Mutating a minibinder against a Marinitoga archease domain-containing protein

Our target was an archease domain-containing protein from Marinitoga.

Target sequence: MSKELNHSADIMFELKGENIVEITEDLFDAFNKVFNPIVGGMEREYIYNINSKEIDDIIFDIGNYSLNKVYEGLFPSKVEIIQKNLKIYFSKIINLKNNIEIKAVAYPKIIQNENNILLRIIFDI

Starting minibinder, 85 residues: DEIQELRDEIAFLDNMIRTQEDWYVHKRARYERQLAEVPPDDGPLRARIEADMQEFIEQYHETMAKLHRRKARAEAQLAAALAAQ

Folding the sequences together gives this model.
């Protein structure tokens, strides 16, 4: 479960998990907390190759891609891994209950990357 | 296809570099406006805003360095993949 931390005017979360799928699920949970969406059916898939990429790079890429999709009316709702690919499912946005504008997802900071992964993200306003 | 994936990655990184530059301009201007609004006798407030701005500038440079390094690596990988065809 992502945990919101206070950081000036920006919004900060800790993402926690044992693997990239769990970290990405926490990222989407953070999106849920920020936007408070009502979503419909899954309409779009996105395939992301994780081979030779670090976890902060992966979350930076997926976070900013997903943010752009939110403003196109699609919300990141599910992720799974198939070999070296993350498959991300986007659902149609019916409504966003929170009226907030996020400019970007800042580069994540790796806090811990041993037994359990702990990653800090910031949504820039 | 590896070549197309690398081209897509380079395009994504170029877009992110541009986005970060645009965001830097806007947020830098916001800090400068905040500093201009600080009362002359409020040194602690001025110091706090200056510290926040400096931290932001450092984060921006770190992000840009990472993005350019990733782009250069992807470009080298693309060149190698094309040469191997």
């Amino acid at each position: 479960m992502s945990k919101e931390l206070n950081h000036s005017a920006d919004i900060m979360f800790e993402l926690k998990g044992e693997n990239i799928v769990e970290i990405t699920e926490d990222l989407f949970d953070a999106f849920n907390k920020v936007f408070n969406p009502i979503v419909g059916g899954m309409e779009r898939e996105y395939i992301y190759n994780i081979n030779s990429k670090e976890i902060d790079d992966i979350i930076f890429d997926i976070g900013n891609y997903s943010l752009n999709k939110v403003y196109e009316g699609l919300f990141p709702s599910k992720v799974e891994i198939i070999q070296k690919n993350l498959k991300i499912y986007f659902s149609k946005i019916i409504n966003l209950k929170n009226n907030i504008e996020i400019k970007a997802v800042a580069y994540p900071k790796i806090i811990q990357n041993e037994n359990n992964i702990l990653l800090r993200i910031i949504f820039d306003i | 296809d590896e070549i197309q994936e690398l081209r897509d990655e380079i395009a994504f990184l170029d877009n992110m570099i541009r986005t970060q530059e645009d965001w830097y301009v806007h947020k830098r201007a916001r800090y400068e406006r905040q500093l201009a609004e600080v009362p002359p006798d409020d040194g602690p407030l001025r110091a706090r805003i200056e510290a926040d701005m400096q931290e932001f500038i450092e984060q921006y440079h770190e992000t840009m360095a990472k993005l350019h390094r990733r782009k250069a690596r992807a470009e080298a990988q693309l060149a190698a993949a094309l040469a191997a065809q």

Every structure here was computed, and every statement about binding is a prediction drawn from those structures, with nothing measured.

We began with F12W, in the binder's first helix, and after this mutation the binder was predicted to bind tighter. Phe12 had rested against the target's Asp61. Trp12 kept that contact, added a hydrogen bond to Asp61, and spread onto the target's Asn64 and Tyr65. Tryptophan has a broader ring system than phenylalanine and an NH to offer a carboxylate, and both probably helped. This design became the template, meaning the best so far and the base for the next step.

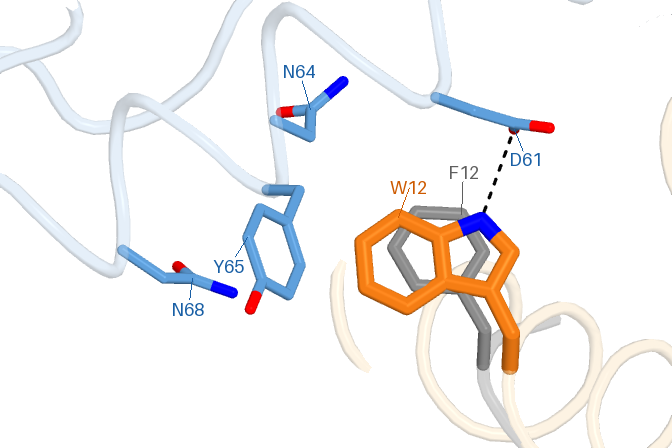
F12W, with the old side chain in gray, the new one in orange, and target residues Asp61, Asn64, Tyr65 and Asn68 in blue. Only one of the repeated predictions is pictured each time, with dashes for its possible hydrogen bonds; the description keeps to bonds found in a majority of the models.

For Q59N, in the second helix, the computed verdict on binding was steady. Gln59 had only grazed the target's Ala106 and Tyr107, and the shorter asparagine grazed Lys109 instead. The binder's Glu62 also picked up a salt bridge to that lysine, with no evident benefit, so Gln59 stayed.

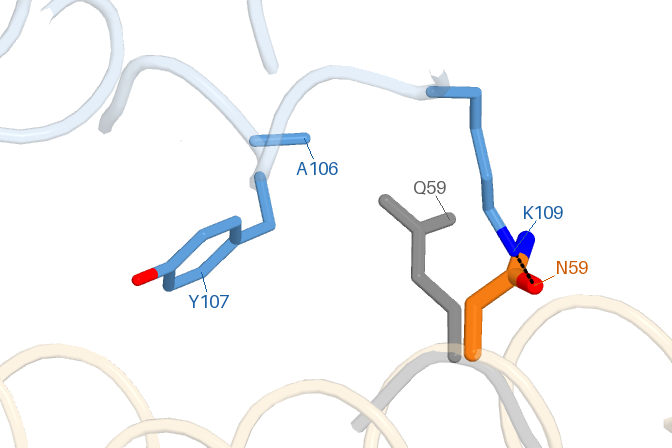
Q59N beside target residues Ala106, Tyr107 and Lys109.

Introduced into the template, W23N produced a gain in predicted binding. Trp23, in the first helix, had lain against the target's Lys103, Asp124 and Ile125 and formed a hydrogen bond to Asp124. Asn23 kept only the hydrogen bond. Lost packing does not explain a gain, though a small amide may suit this charged patch better than a bulky ring. Asn23 joined Trp12 in the template.

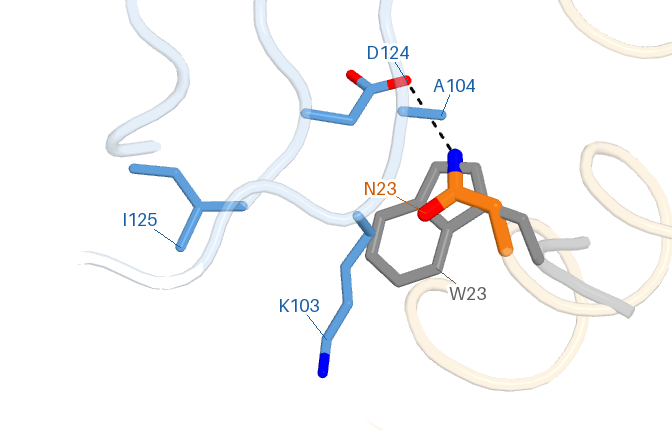
W23N with the target's Lys103, Ala104, Asp124 and Ile125.

After E5M, the binder was expected to bind as before. Glu5, near the start of the first helix, had no lasting contact with the target, whereas methionine reached the target's Asn49. Elsewhere, the binder's Arg70 came close to the target's Lys53, another positive charge. These changes brought no net advantage, and the mutation was dropped.

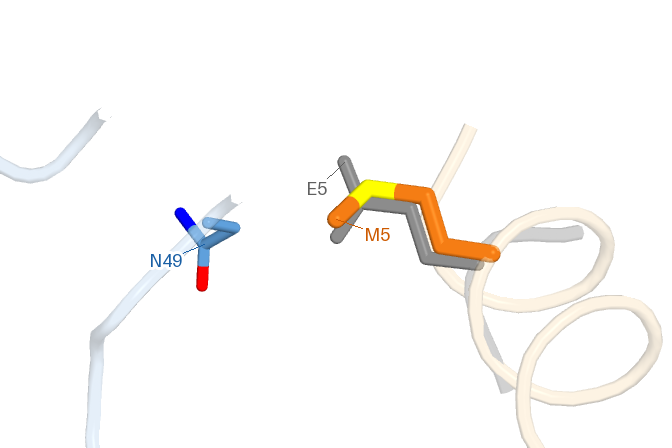
E5M and target residue Asn49.

The prediction for R48Y, in the second helix, was also steady. Neither arginine nor tyrosine engaged the target consistently from this position, which probably explains the indifference. The binder's Arg70 again drew near the target's Lys53, and the template kept Arg48.

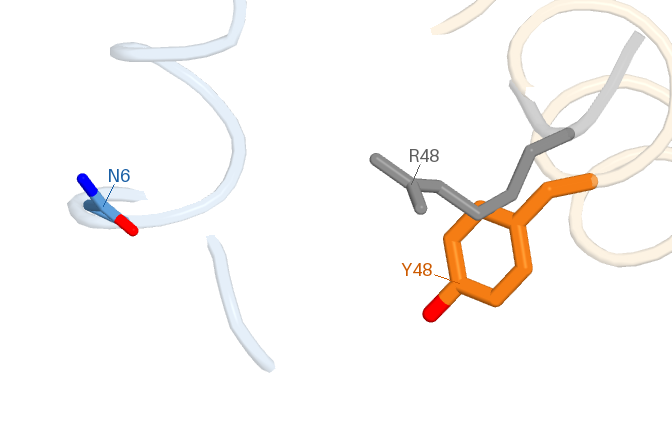
R48Y shown with the target's Asn6.

Placed in the template's first helix, Q34N produced no net change in modelled binding. Gln34 had leaned on the target's His7, and asparagine, a methylene shorter, lost that hold. The contact seemed to be worth little, and the template stayed as it was.

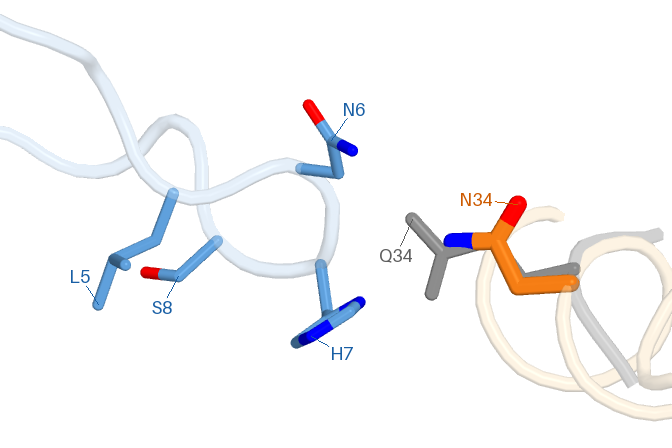
Q34N near target residues Leu5, Asn6, His7 and Ser8.

After R30L, one turn back along that helix, predicted binding remained about the same. Arg30 had donated a hydrogen bond to the backbone of the target's Ile125. Leucine's side chain cannot do that, and it merely brushed the target's Ser8 and Ile125. The bond therefore looked dispensable, but with nothing gained, Arg30 remained.

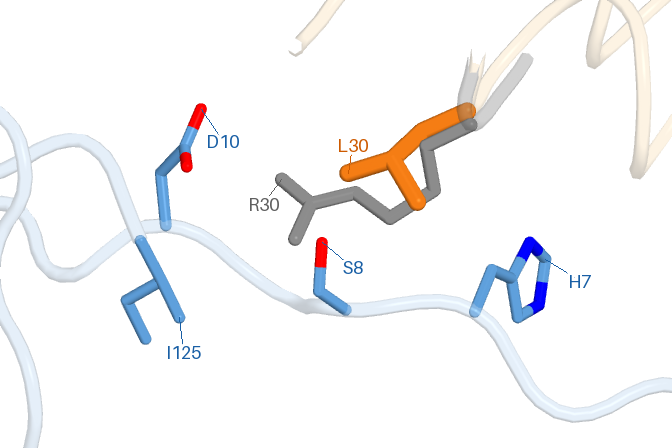
R30L with target residues His7, Ser8, Asp10 and Ile125.

With Q34F, the computed verdict was no change. Phenylalanine sat against the target's His7, as glutamine had. An aromatic ring can pair well with histidine, but here it apparently offered no more than the amide, and it was not kept.

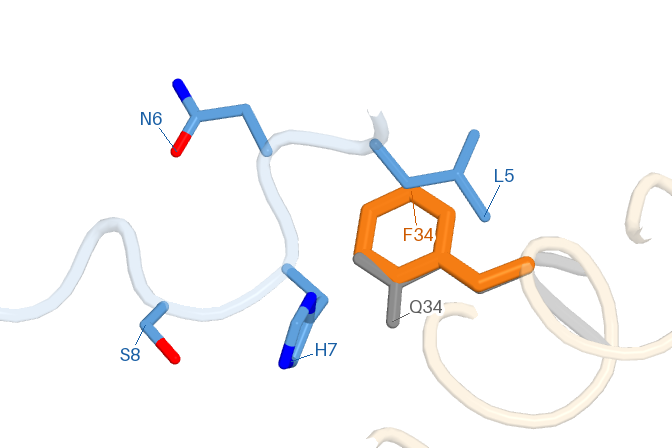
Q34F alongside the target's Leu5, Asn6, His7 and Ser8.

Made in the template's first helix, Q20H brought a gain in predicted binding. His20 lay against the target's Phe60, just as Gln20 had, and the new contacts appeared on the binder's second helix. There Gln59 settled onto the target's Ala106 and formed a hydrogen bond to Asp124, while the binder's Thr63 formed one to the backbone of the target's Tyr107. The flat histidine ring may have fitted Phe60 in a way that seated the neighbouring helix better. His20 was carried forward with Trp12 and Asn23.

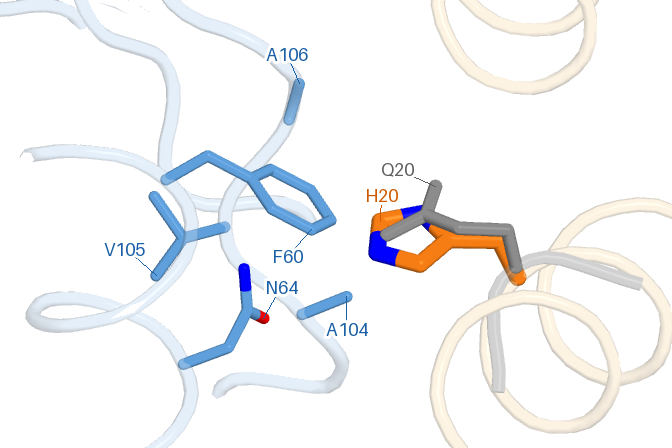
Q20H with target residues Phe60, Asn64, Ala104, Val105 and Ala106.

After Q59S, the binder was predicted to hold the target much as before. In this template, Gln59 touched the target's Ala106 and Ile122 and made its hydrogen bond to Asp124, whereas the small serine scarcely reached Ala106. Losing those contacts cost little, which suggests that they alone did not account for the previous gain. The template retained Gln59.

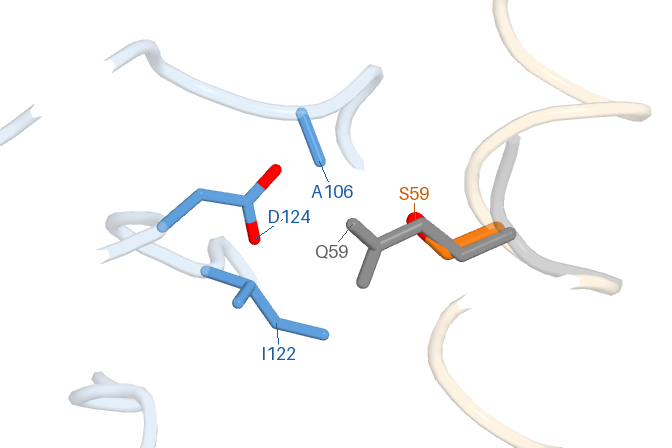
Q59S beside the target's Ala106, Ile122 and Asp124.

For R70H, in the second helix, the computed verdict was much worse binding. Arg70 had rested on the target's Asp57, made a salt bridge with Asp61 and formed a hydrogen bond to Tyr107, despite lying near Lys53. Histidine engaged only Asp57, through packing and a hydrogen bond, and the binder's Thr63 lost its bond to the target's Tyr107 backbone. Being shorter and mostly uncharged, histidine probably could not span this acidic patch as arginine did. Arg70 stayed.

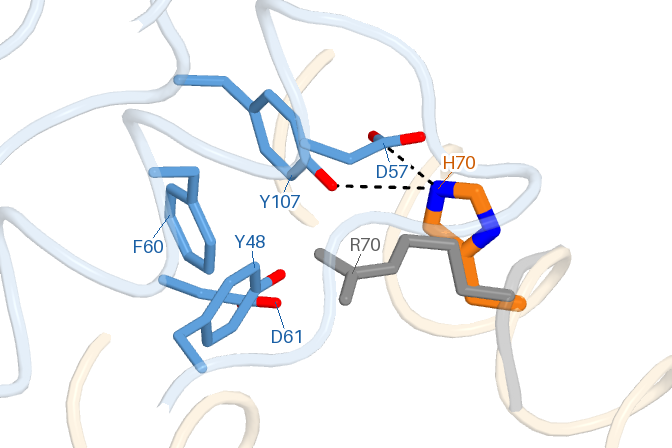
R70H with target residues Tyr48, Asp57, Phe60, Asp61 and Tyr107.

Introduced into the first helix, M16Q made no net difference to expected binding. Both methionine and glutamine fitted against the target's Phe60 and Asn64. They are flexible and similar in length, so shape may have mattered more here than polarity. The template kept Met16.

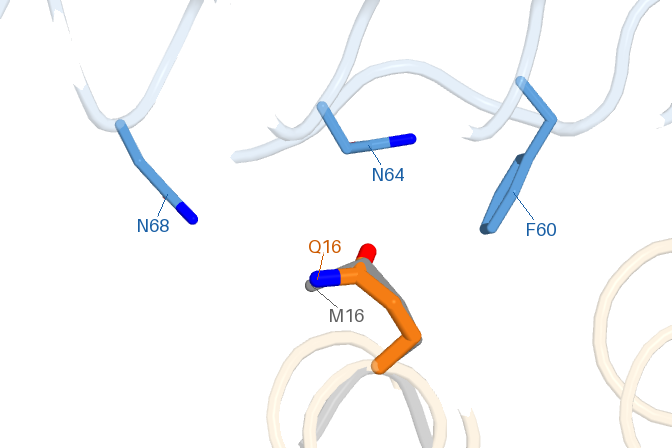
M16Q near the target's Phe60, Asn64 and Asn68.

After W12Q, the binder was predicted to bind far more loosely. Trp12 had covered the target's Asp61, Asn64 and Tyr65 and donated a hydrogen bond to Asp61, while glutamine made no stable contact at all. The binder's Arg70 was no longer close to the target's Lys53, but any relief from repulsion did not compensate. Glutamine can also donate hydrogen bonds, so a donor without the ring seemed insufficient. The mutation was discarded.

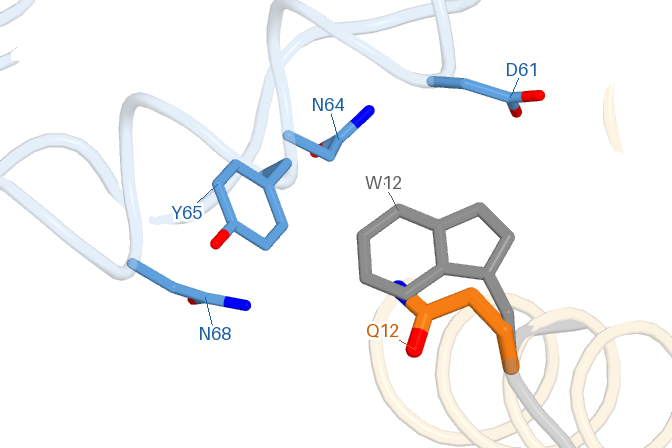
W12Q with target residues Asp61, Asn64, Tyr65 and Asn68.

The verdict on K66Y, in the second helix, was that modelled binding worsened. Lys66 had formed a salt bridge with the target's Asp56 and lain along Tyr107. Tyrosine gave up the bridge, still touched Tyr107, and added packing against the target's Phe60 and a hydrogen bond to Asp57.

The effects spread further. The binder's Asn23 gained contact with the target's Lys103, and the binder's Arg73 paired with the target's Asp57. However, the binder's Lys27 lost its salt bridge to the target's Asp124, and the target's Tyr107 lost packing from the binder's Leu67 and the hydrogen bond from Arg70. The missing charge and the disturbance around Tyr107 plausibly outweighed the additions, and Lys66 remained.

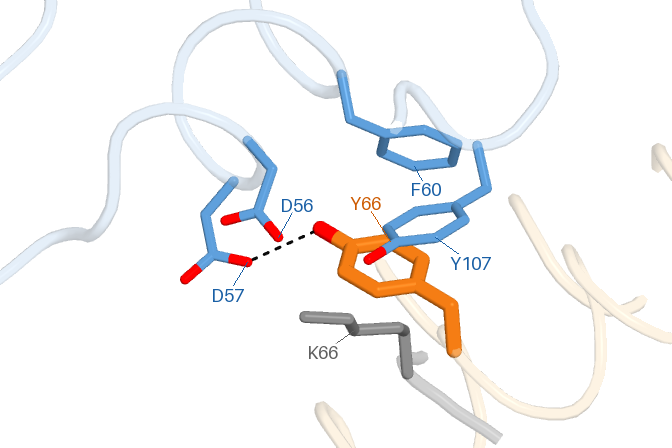
K66Y among the target's Asp56, Asp57, Phe60 and Tyr107.

Put into the template, W12H produced a loss in predicted binding, though a milder one than W12Q. Histidine preserved tryptophan's packing and hydrogen bond with the target's Asp61 but no longer covered Asn64 or Tyr65. The binder's Glu9 also came near the like-charged Asp61. Taken with phenylalanine and glutamine, this suggested that the position benefited from a donor and a broad ring together. Trp12 stayed.

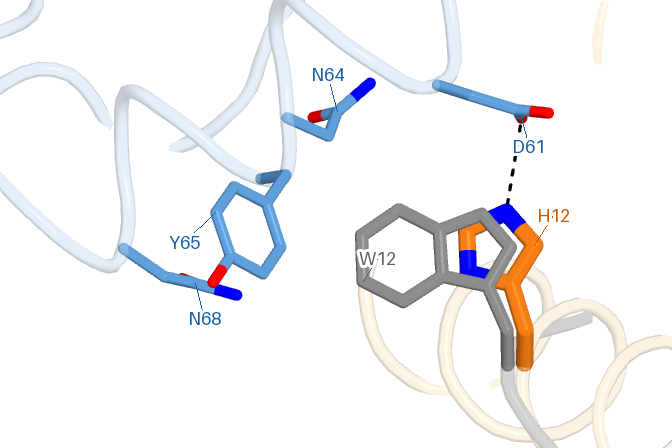
W12H beside target residues Asp61, Asn64, Tyr65 and Asn68.

After Q34T, the binder was expected to bind about as well as before. In the current template, Gln34 only skimmed the target's Leu5 and Ser8. Threonine nestled against Leu5 and formed a hydrogen bond to the backbone of the target's Asn6. The contacts do not explain why this earned nothing, and the mutation was left behind.

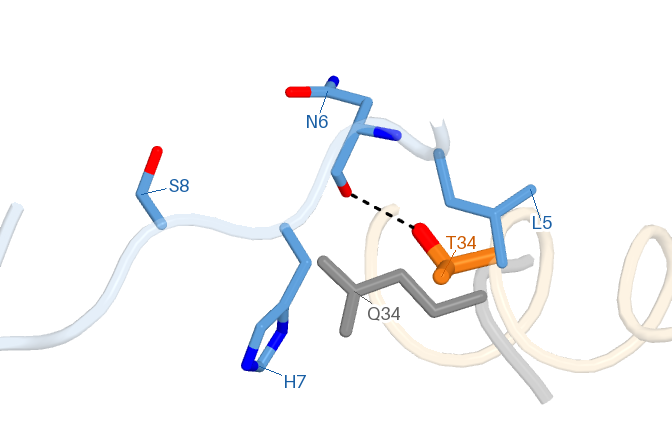
Q34T with the target's Leu5, Asn6, His7 and Ser8.

For Q34L, the computed verdict was steady again. Leucine traded glutamine's faint contact with the target's Leu5 and Ser8 for faint contact with Leu5 and His7, and it was not adopted. Polar, aromatic and aliphatic replacements had all fared alike here, so the position probably contributed little.

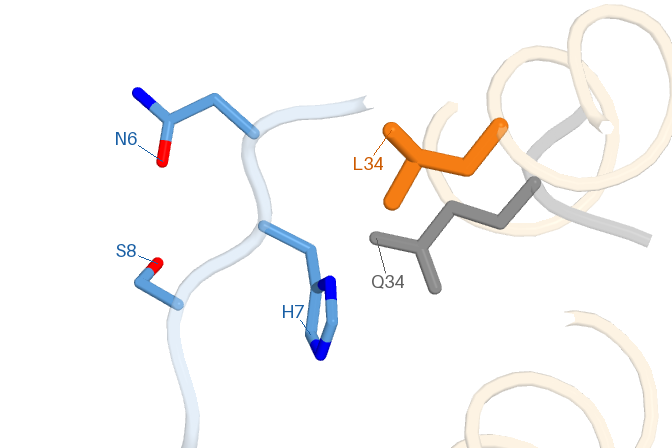
Q34L near target residues Asn6, His7 and Ser8.

Introduced into the template, M16W led to weaker predicted binding. Tryptophan kept methionine's contacts with the target's Phe60 and Asn64 and extended to Tyr65, so the contacts alone do not explain the loss. Since slender glutamine had been tolerated, the rigid ring may have been too bulky beside the binder's Trp12 and His20. Met16 was retained.

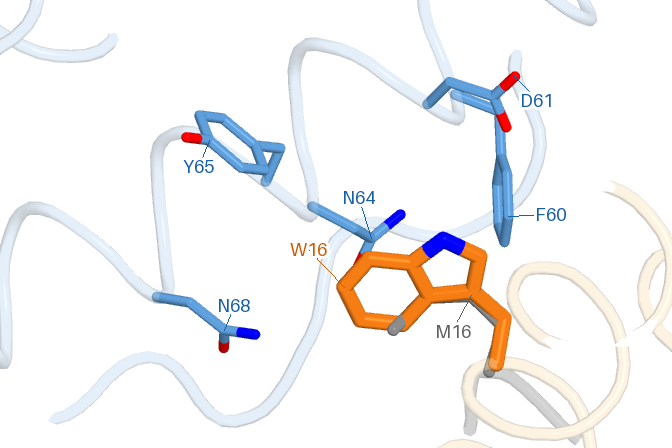
M16W with target residues Phe60, Asp61, Asn64, Tyr65 and Asn68.

The best design thus carried F12W, Q20H and W23N. It was predicted to bind far better than the starting design, and its interface was modelled with confidence.

Final sequence: DEIQELRDEIAWLDNMIRTHEDNYVHKRARYERQLAEVPPDDGPLRARIEADMQEFIEQYHETMAKLHRRKARAEAQLAAALAAQ

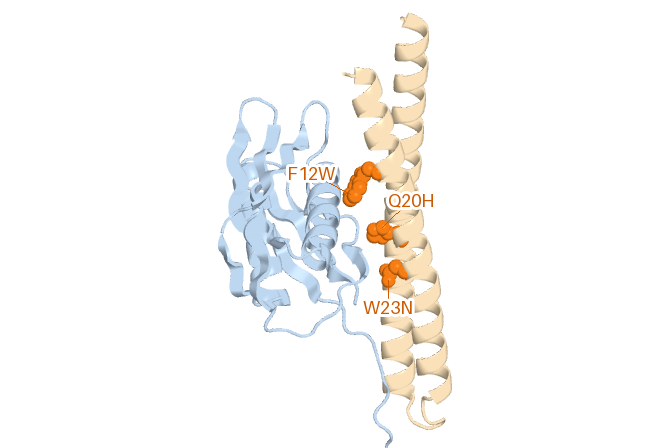
The whole final complex, with the target in pale blue, the binder in pale orange, and the side chains changed by F12W, Q20H and W23N as orange spheres.

So what did this target want from a binder? On the binder's first helix, the predictions favored tryptophan at position 12, covering the target's Asp61, Asn64 and Tyr65 while donating a hydrogen bond. They favored a slender, flexible side chain at 16 and histidine at 20, both against the target's Phe60, and a small hydrogen-bonding residue at 23, facing the target's Asp124.

On the second helix, they favored long, positive side chains, with Lys66 and Arg70 pairing with the target's Asp56 and Asp61 and joining the binder's Thr63 and Leu67 around the target's Tyr107. Salt bridges from the binder's Lys27 and Glu62 were also present, but like Thr63 and Leu67, these residues were never mutated.

The substitutions tried at binder positions 5, 30, 34, 48 and 59 made little predicted difference. What the predictions argued against was a smaller side chain at 12, tryptophan at 16 or 23, and trading the positive charge at 66 or 70 for a ring, even when that ring made new contacts.